The target is a riboflavin biosynthesis protein from a Flavobacteriales bacterium.

Target sequence: MKVYNSIEDFSPKFKVILTLGTFDGVHIGHQSIISQLNEVSKSIGGESVLLTFYPHPRHVLFPEDNNLFLITSIEERKDLLKQHGLDHLIIHPFSLEFSRMNSVHFVRDILVQKLNINTLVIGYDHHFGRNRKGNFDELISLSKIYDFNLMKIKPKTLDKVKVSSSKIRKLILSGNIKNANNYLGSRFTLKGLVVLGNQLGSDIGYPTANIQLDSDFKIIPPFGVYVVTVMYEDINYVGILNIGNNPTISHLNDPTIEVHILDFSKNLYDEKIRIFFVEKIRNLEKFDSINLLAKAINEDEKLVRDQYSYLFN

Starting minibinder: MTREEWRDFLGEGNEEAVNLMMRMQEKMEKILKEDGLDNEESIKNYLDFLILFYYLILAYDYVD

This is the structural model for those sequences.
Amino acid sequence: MKVYNSIEDFSPKFKVILTLGTFDGVHIGHQSIISQLNEVSKSIGGESVLLTFYPHPRHVLFPEDNNLFLITSIEERKDLLKQHGLDHLIIHPFSLEFSRMNSVHFVRDILVQKLNINTLVIGYDHHFGRNRKGNFDELISLSKIYDFNLMKIKPKTLDKVKVSSSKIRKLILSGNIKNANNYLGSRFTLKGLVVLGNQLGSDIGYPTANIQLDSDFKIIPPFGVYVVTVMYEDINYVGILNIGNNPTISHLNDPTIEVHILDFSKNLYDEKIRIFFVEKIRNLEKFDSINLLAKAINEDEKLVRDQYSYLFN
Amino acid sequence: MTREEWRDFLGEGNEEAVNLMMRMQEKMEKILKEDGLDNEESIKNYLDFLILFYYLILAYDYVD
């Protein structure tokens, strides 16, 4: 997959099969779109292209009053889009000036002139109101004027529920990782840098990697203990991950994310690792002693080895 | 567009998308008014972009 940091950096020498969107989470609905882009691309000798925006348009339009947390960081989203076979990813900077462009100028100046579009693929929504036909008819008219193909793709459903990033965010925020993963079609993932912690876990035989996120708007599951897998050097390991509050960081109430990796002994300090959430296994507990903490962690490991044995080679 | 018109356009069960489109509409109308561009043509062009932007950029974030 080739990545472009602006529309201006894109110079296609191929038939452009384009879709647009934020693709937050790269969920099963997004995967269906990518699959269909690649199907069209193969049939006409083109290549699949996603035009996305960073920062997220809601963060640009509403910088002071935005509660939107994203399922994927931009880096995590790149990895997922590549995994699902997207050929080209354009990450254009979103600005207020961009949001003032009318539809004719957007189609003419961006899609046609800068992207040299062959085919535009859009999501099909059955829930457009009484006026929906007029809006799609305008896009059809523009496709005829500027001589590009227009295709609709039916939205993906799971158990008669339409998949959306908003529904997945609600599931993650409630700690319902298992159902969120079903809608994602993959495990909720978190990528971060291993930083120094207090090393208390190492002193009791359970060394932990403290994770620093690279995004201020990454969605974080509620406080609790989670079973996870950890990718390191193309090998998956099982981990026990803790999300909690750091009472020593006054007024910066960012949650602490710590993972103990089973059957693993290397020091990961200053390395990037990828974590895949499987399920929440319990709420946080306060422990009156280091011995009680160590016992609780030992019980967590036993539970994980017994009930999640399928995660081990 | 009114909240009811957005709800009709976006379909039932898309209340989060309706709220977002109402907020975007209000923000853009305020900007147009401050720039002295709150005429009928400018409002129509802005609304046209907002609908296109929903179809092309936001649909899979907020469509139920």

Every structure and binding outcome here is a computational prediction, and none has been measured.

Round 1 tries N19D/D35E/I43M. Binder D35 forms a salt bridge with target R100, while N19 and I43 make no lasting contact. With these changes, predicted affinity holds steady, so the starting design remains the template, the design each round builds on. E35 keeps the charge and the bridge, and the other two still find no partner, which may be why little shifts.

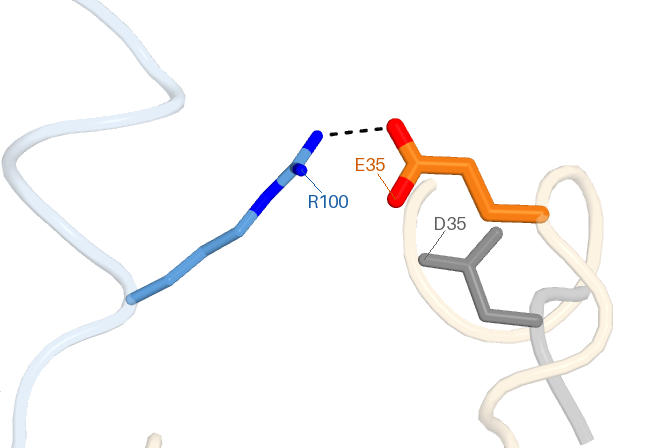
D35E beside target R100, with the old side chain in gray, the new one in orange and the target in blue. These views use one predicted model apiece and draw its polar contacts as dashes; the discussion ignores those that don't recur across predictions.

Round 2 makes L20Y, where the binder's second helix rests against target R58. The modelled complex is less stable, and the template keeps leucine. The variant cannot be placed reliably, so crowding by the larger ring is only a guess.

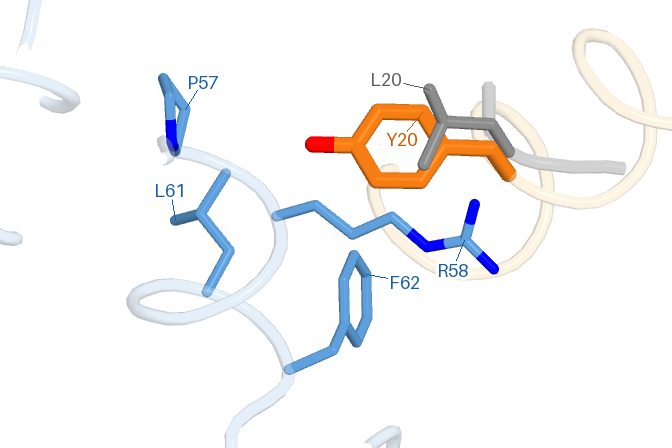
L20Y with target P57, R58, L61 and F62.

Round 3 tests D8L in the first helix. The aspartate has a salt bridge to target R130 and a backbone hydrogen bond to G129. Binding is expected to be neither stronger nor weaker, and the change is dropped. Leucine only grazes target N131, suggesting that the old polar links contribute little.

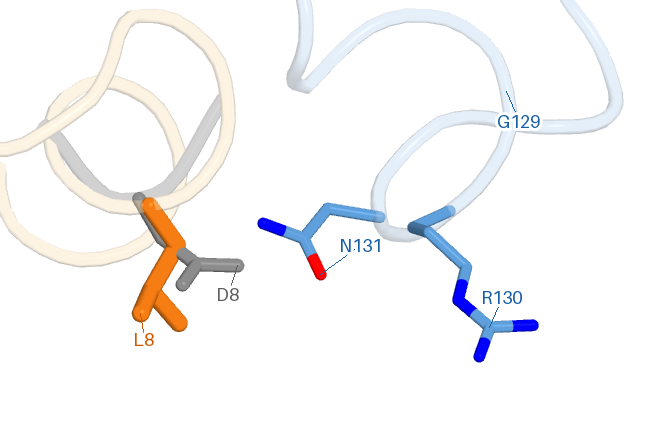
D8L with target G129, R130 and N131.

Round 4 combines F9L/E16S/D61S. F9 lies against target R132 and N135, E16 hydrogen-bonds to target S166, and D61 to target T22 and S165. This variant is a weaker predicted binder than the template and is set aside. No dependable structure emerges. Serine may be too short to replace the acids' hydrogen bonds, but no single change can be blamed.

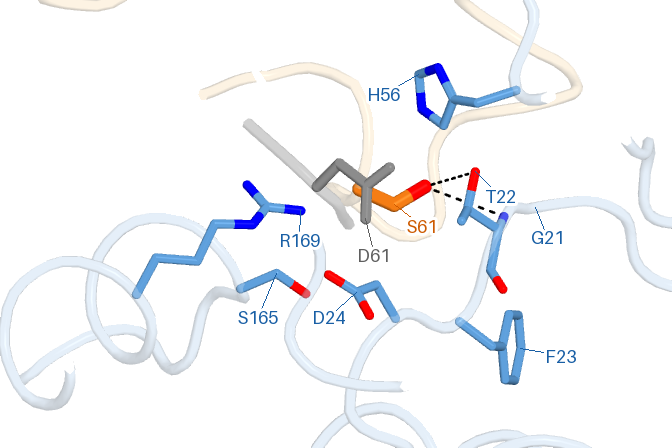
D61S with target T22, H56, S165 and R169.

Round 5 brings F9M/R23Y/F53L. Besides revisiting F9, it alters R23, which pairs with target D65, and binder F53, which leans on target P57 and F94. Computed binding is unaffected, and the template stays. M9 brushes the target loop around F128, Y23 hydrogen-bonds to target D65, and L53 keeps target P57. Gains and losses may cancel.

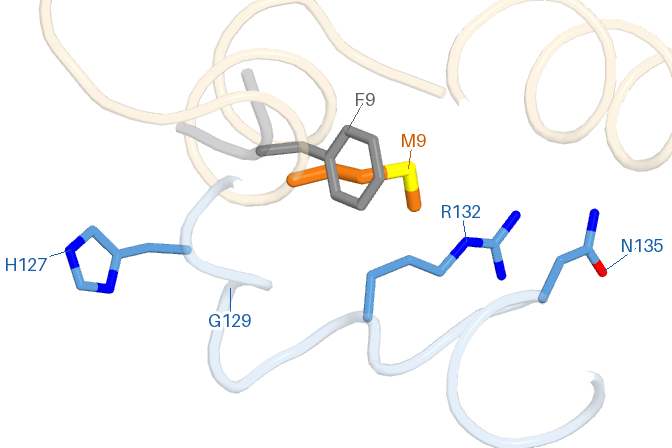
F9M with target H127, G129, R132 and N135.

Round 6 tries D35E/Y55I/Y60W. D35 pairs with target R100. On the third helix, Y55 touches target F128 and N135, while Y60 sits among target H27, H30, I33 and G123. The swap should leave an equally good binder, by prediction, and is not kept. E35 retains the bridge, I55 still meets F128, and W60 holds I33 and G123 while hydrogen-bonding to the backbone of target L20. Both tyrosine sites seem to accept some other hydrophobic shapes.

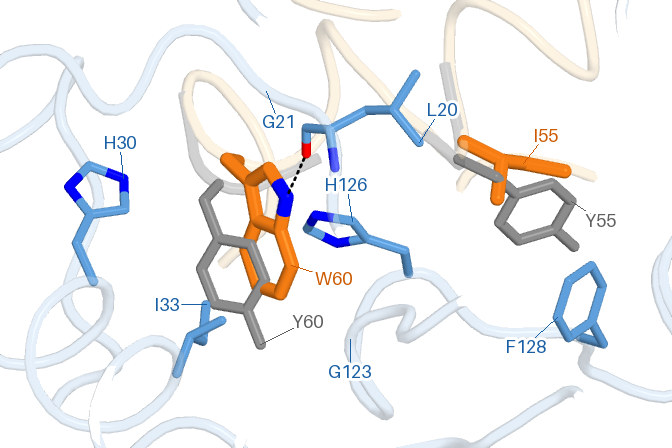
Y60W and Y55I with target L20, H30, I33, G123 and F128.

Round 7 makes Y55F alone, removing the hydroxyl from the ring beside target F128 and N135. Predicted affinity stays about level, so tyrosine remains. Phenylalanine nestles against target I122, F128 and F136, and the hydroxyl looks dispensable in such oily company.

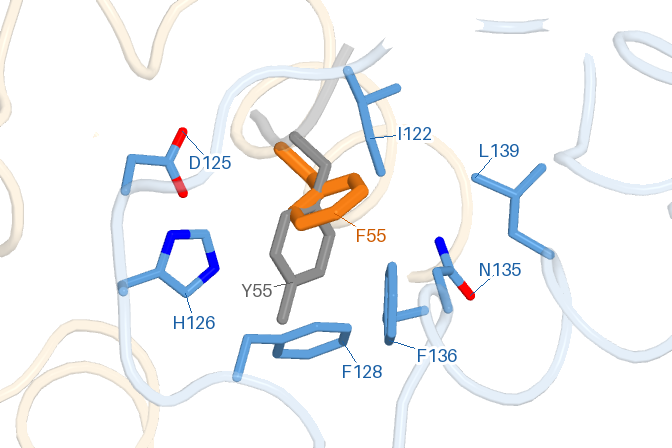
Y55F with target I122, F128, N135 and F136.

Round 8 introduces L10N/M28R/I31T. M28 rests on target S99, L10 skims target H127 and G129, and I31 just reaches target R100. Following these changes, the complex is predicted to be less stable, and they are discarded. The bound arrangement is uncertain, though replacing hydrophobic side chains with polar ones, including an arginine near target R100, is a plausible cost.

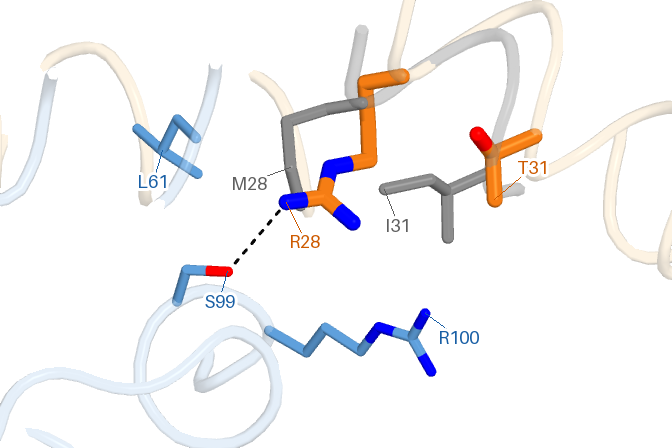
M28R and I31T with target L61, S99 and R100.

Round 9 tests I57V, at a third-helix position that presses on target F53. The prediction gives reason to expect stronger binding, and this becomes the template. Valine keeps the same contact, while binder F53 picks up target F98. Removing one carbon may let the helix settle better, though contacts are also lost elsewhere and the explanation is incomplete.

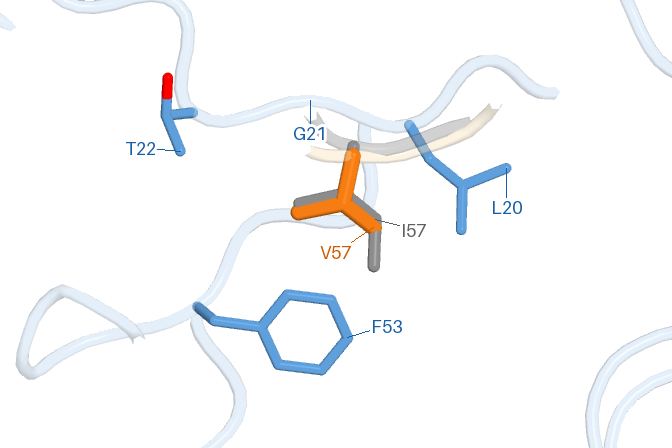
I57V with target L20, G21, T22 and F53.

Round 10 makes Y60L. In the new template, Y60 touches target I33 and G123 and hydrogen-bonds to the latter's backbone. The variant is about the same as the template in modelled binding, so Y60 stays. Leucine contacts target H30 and I33 and forms a backbone hydrogen bond with S165, implying that an aromatic ring is optional here.

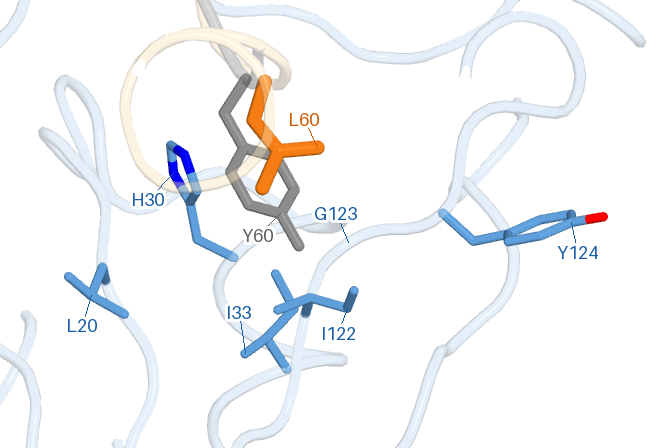
Y60L with target H30, I33 and G123.

Round 11 tries Y46Q, at a third-helix residue with no consistent target partner. Predicted binding improves, and Q46 joins the template. The glutamine hydrogen-bonds to the backbone of target S99, and binder Y55 and Y60 gain contact with target F136 and H27, respectively. A flexible amide can probably reach a backbone group that the rigid ring cannot.

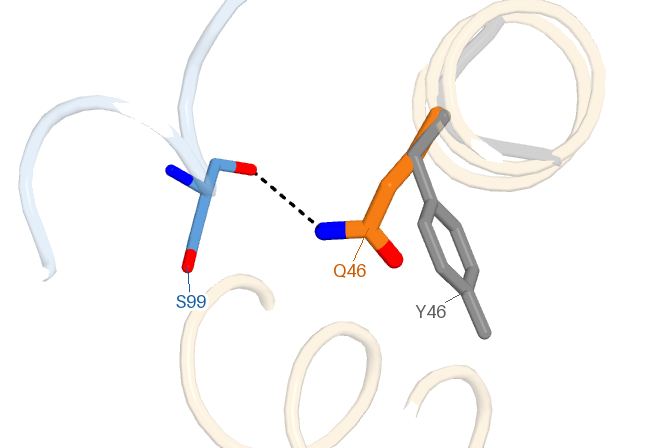
Y46Q with target S99.

Round 12 combines I31L/A59Q/D64P. I31 now lies against target R100, A59 has no regular contact, and D64, at the binder's tail, grazes target K162 and K167. Swapping these in is expected to give a stronger binder, and all three carry forward. L31 lightly touches target L96 and S99, Q59 skims target G123 and D125, and P64 makes a backbone hydrogen bond with target K167. Proline may steady the tail, but its share of the gain cannot be separated out.

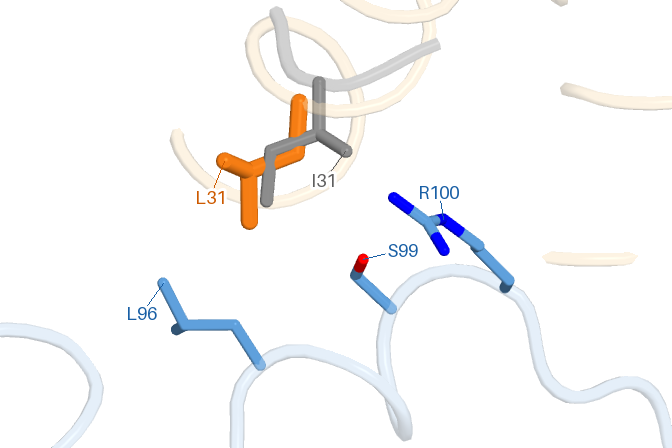
I31L with target L96, S99 and R100.

Round 13 tests D8E/K27A/Y55W. D8 now only brushes target N131, and K27 rests on target F62. Y55 sits against target I122 and F128 and hydrogen-bonds to the backbone of G123. With these changes, predicted affinity falls sharply, and the template stands. E8 and A27 have no lasting contacts, while W55 meets target I122 and F136 but loses F128 and the hydrogen bond. Binder E16 also loses a salt bridge to target K170, and M24 loses target F62. Since phenylalanine is tolerated at 55 in an earlier template, tryptophan's bulk or the loosened grip on F62 seems a likelier cause than the missing hydroxyl.

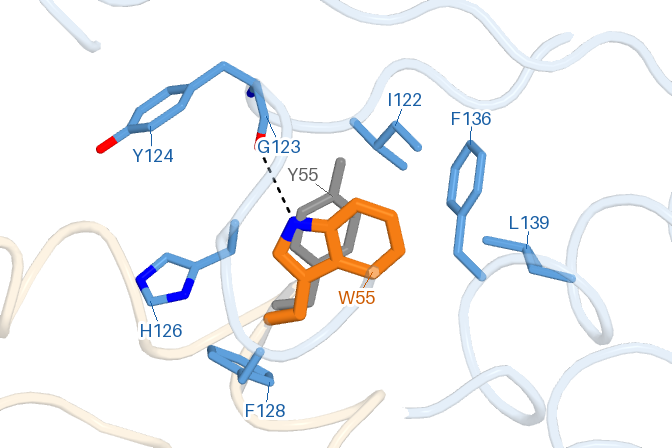
Y55W with target I122, G123, F128 and F136.

Round 14 brings D35Y/I51M/V63L. D35 bridges to target R100, I51 touches target F128 and N135, and V63 meets target K162 and S164. The modelled complex is more stable, and the changes are kept. Y35 lies against R100, M51 retains N135, and L63 contacts target P155 and K162, with a backbone hydrogen bond to K167. Added packing may outweigh the lost salt bridge, though none of these changes is tested alone.

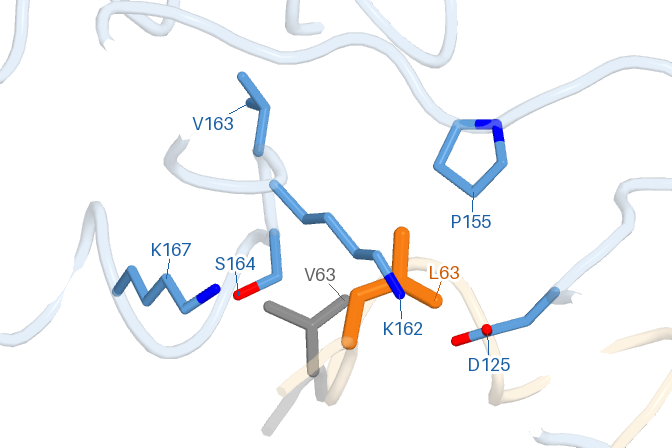
V63L with target P155, K162, S164 and K167.

The best design is this last template, I31L/D35Y/Y46Q/I51M/I57V/A59Q/V63L/D64P, which is predicted to bind far better than the start.

Final sequence: MTREEWRDFLGEGNEEAVNLMMRMQEKMEKLLKEYGLDNEESIKNQLDFLMLFYYLVLQYDYLP

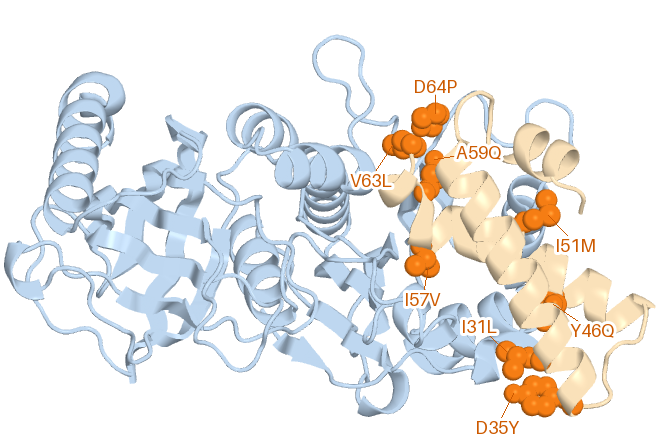
The final complex, with the target in pale blue, the binder in pale orange and changed side chains as orange spheres.

Against this target, the predictions favor a hydrophobic third helix. Binder F49, L52, F53, Y55, L56, V57 and Y60 cover a surface that includes target I33, F53, F94, F98, F106, I122 and F128. Fit seems to matter more than bulk: valine beats isoleucine at 57, and phenylalanine at 55 or leucine at 60 does about as well as tyrosine.

Around that core, they favor glutamine at 46 for the backbone of target S99. The best design also keeps acids at 16 and 61 facing target S165, S166, R169 and K170, and sets L20, M24, K27 and M28 along the target's R58, L61 and F62 patch. Leucines at 31 and 63, tyrosine at 35 and proline at 64 are supported only as parts of combinations.

The clearest thing to avoid is tyrosine at 20. The predictions also disfavor the combinations that trim the acids at 16 and 61 to serine, make 10, 28 and 31 polar, or, most strongly, include tryptophan at 55 with alanine at 27.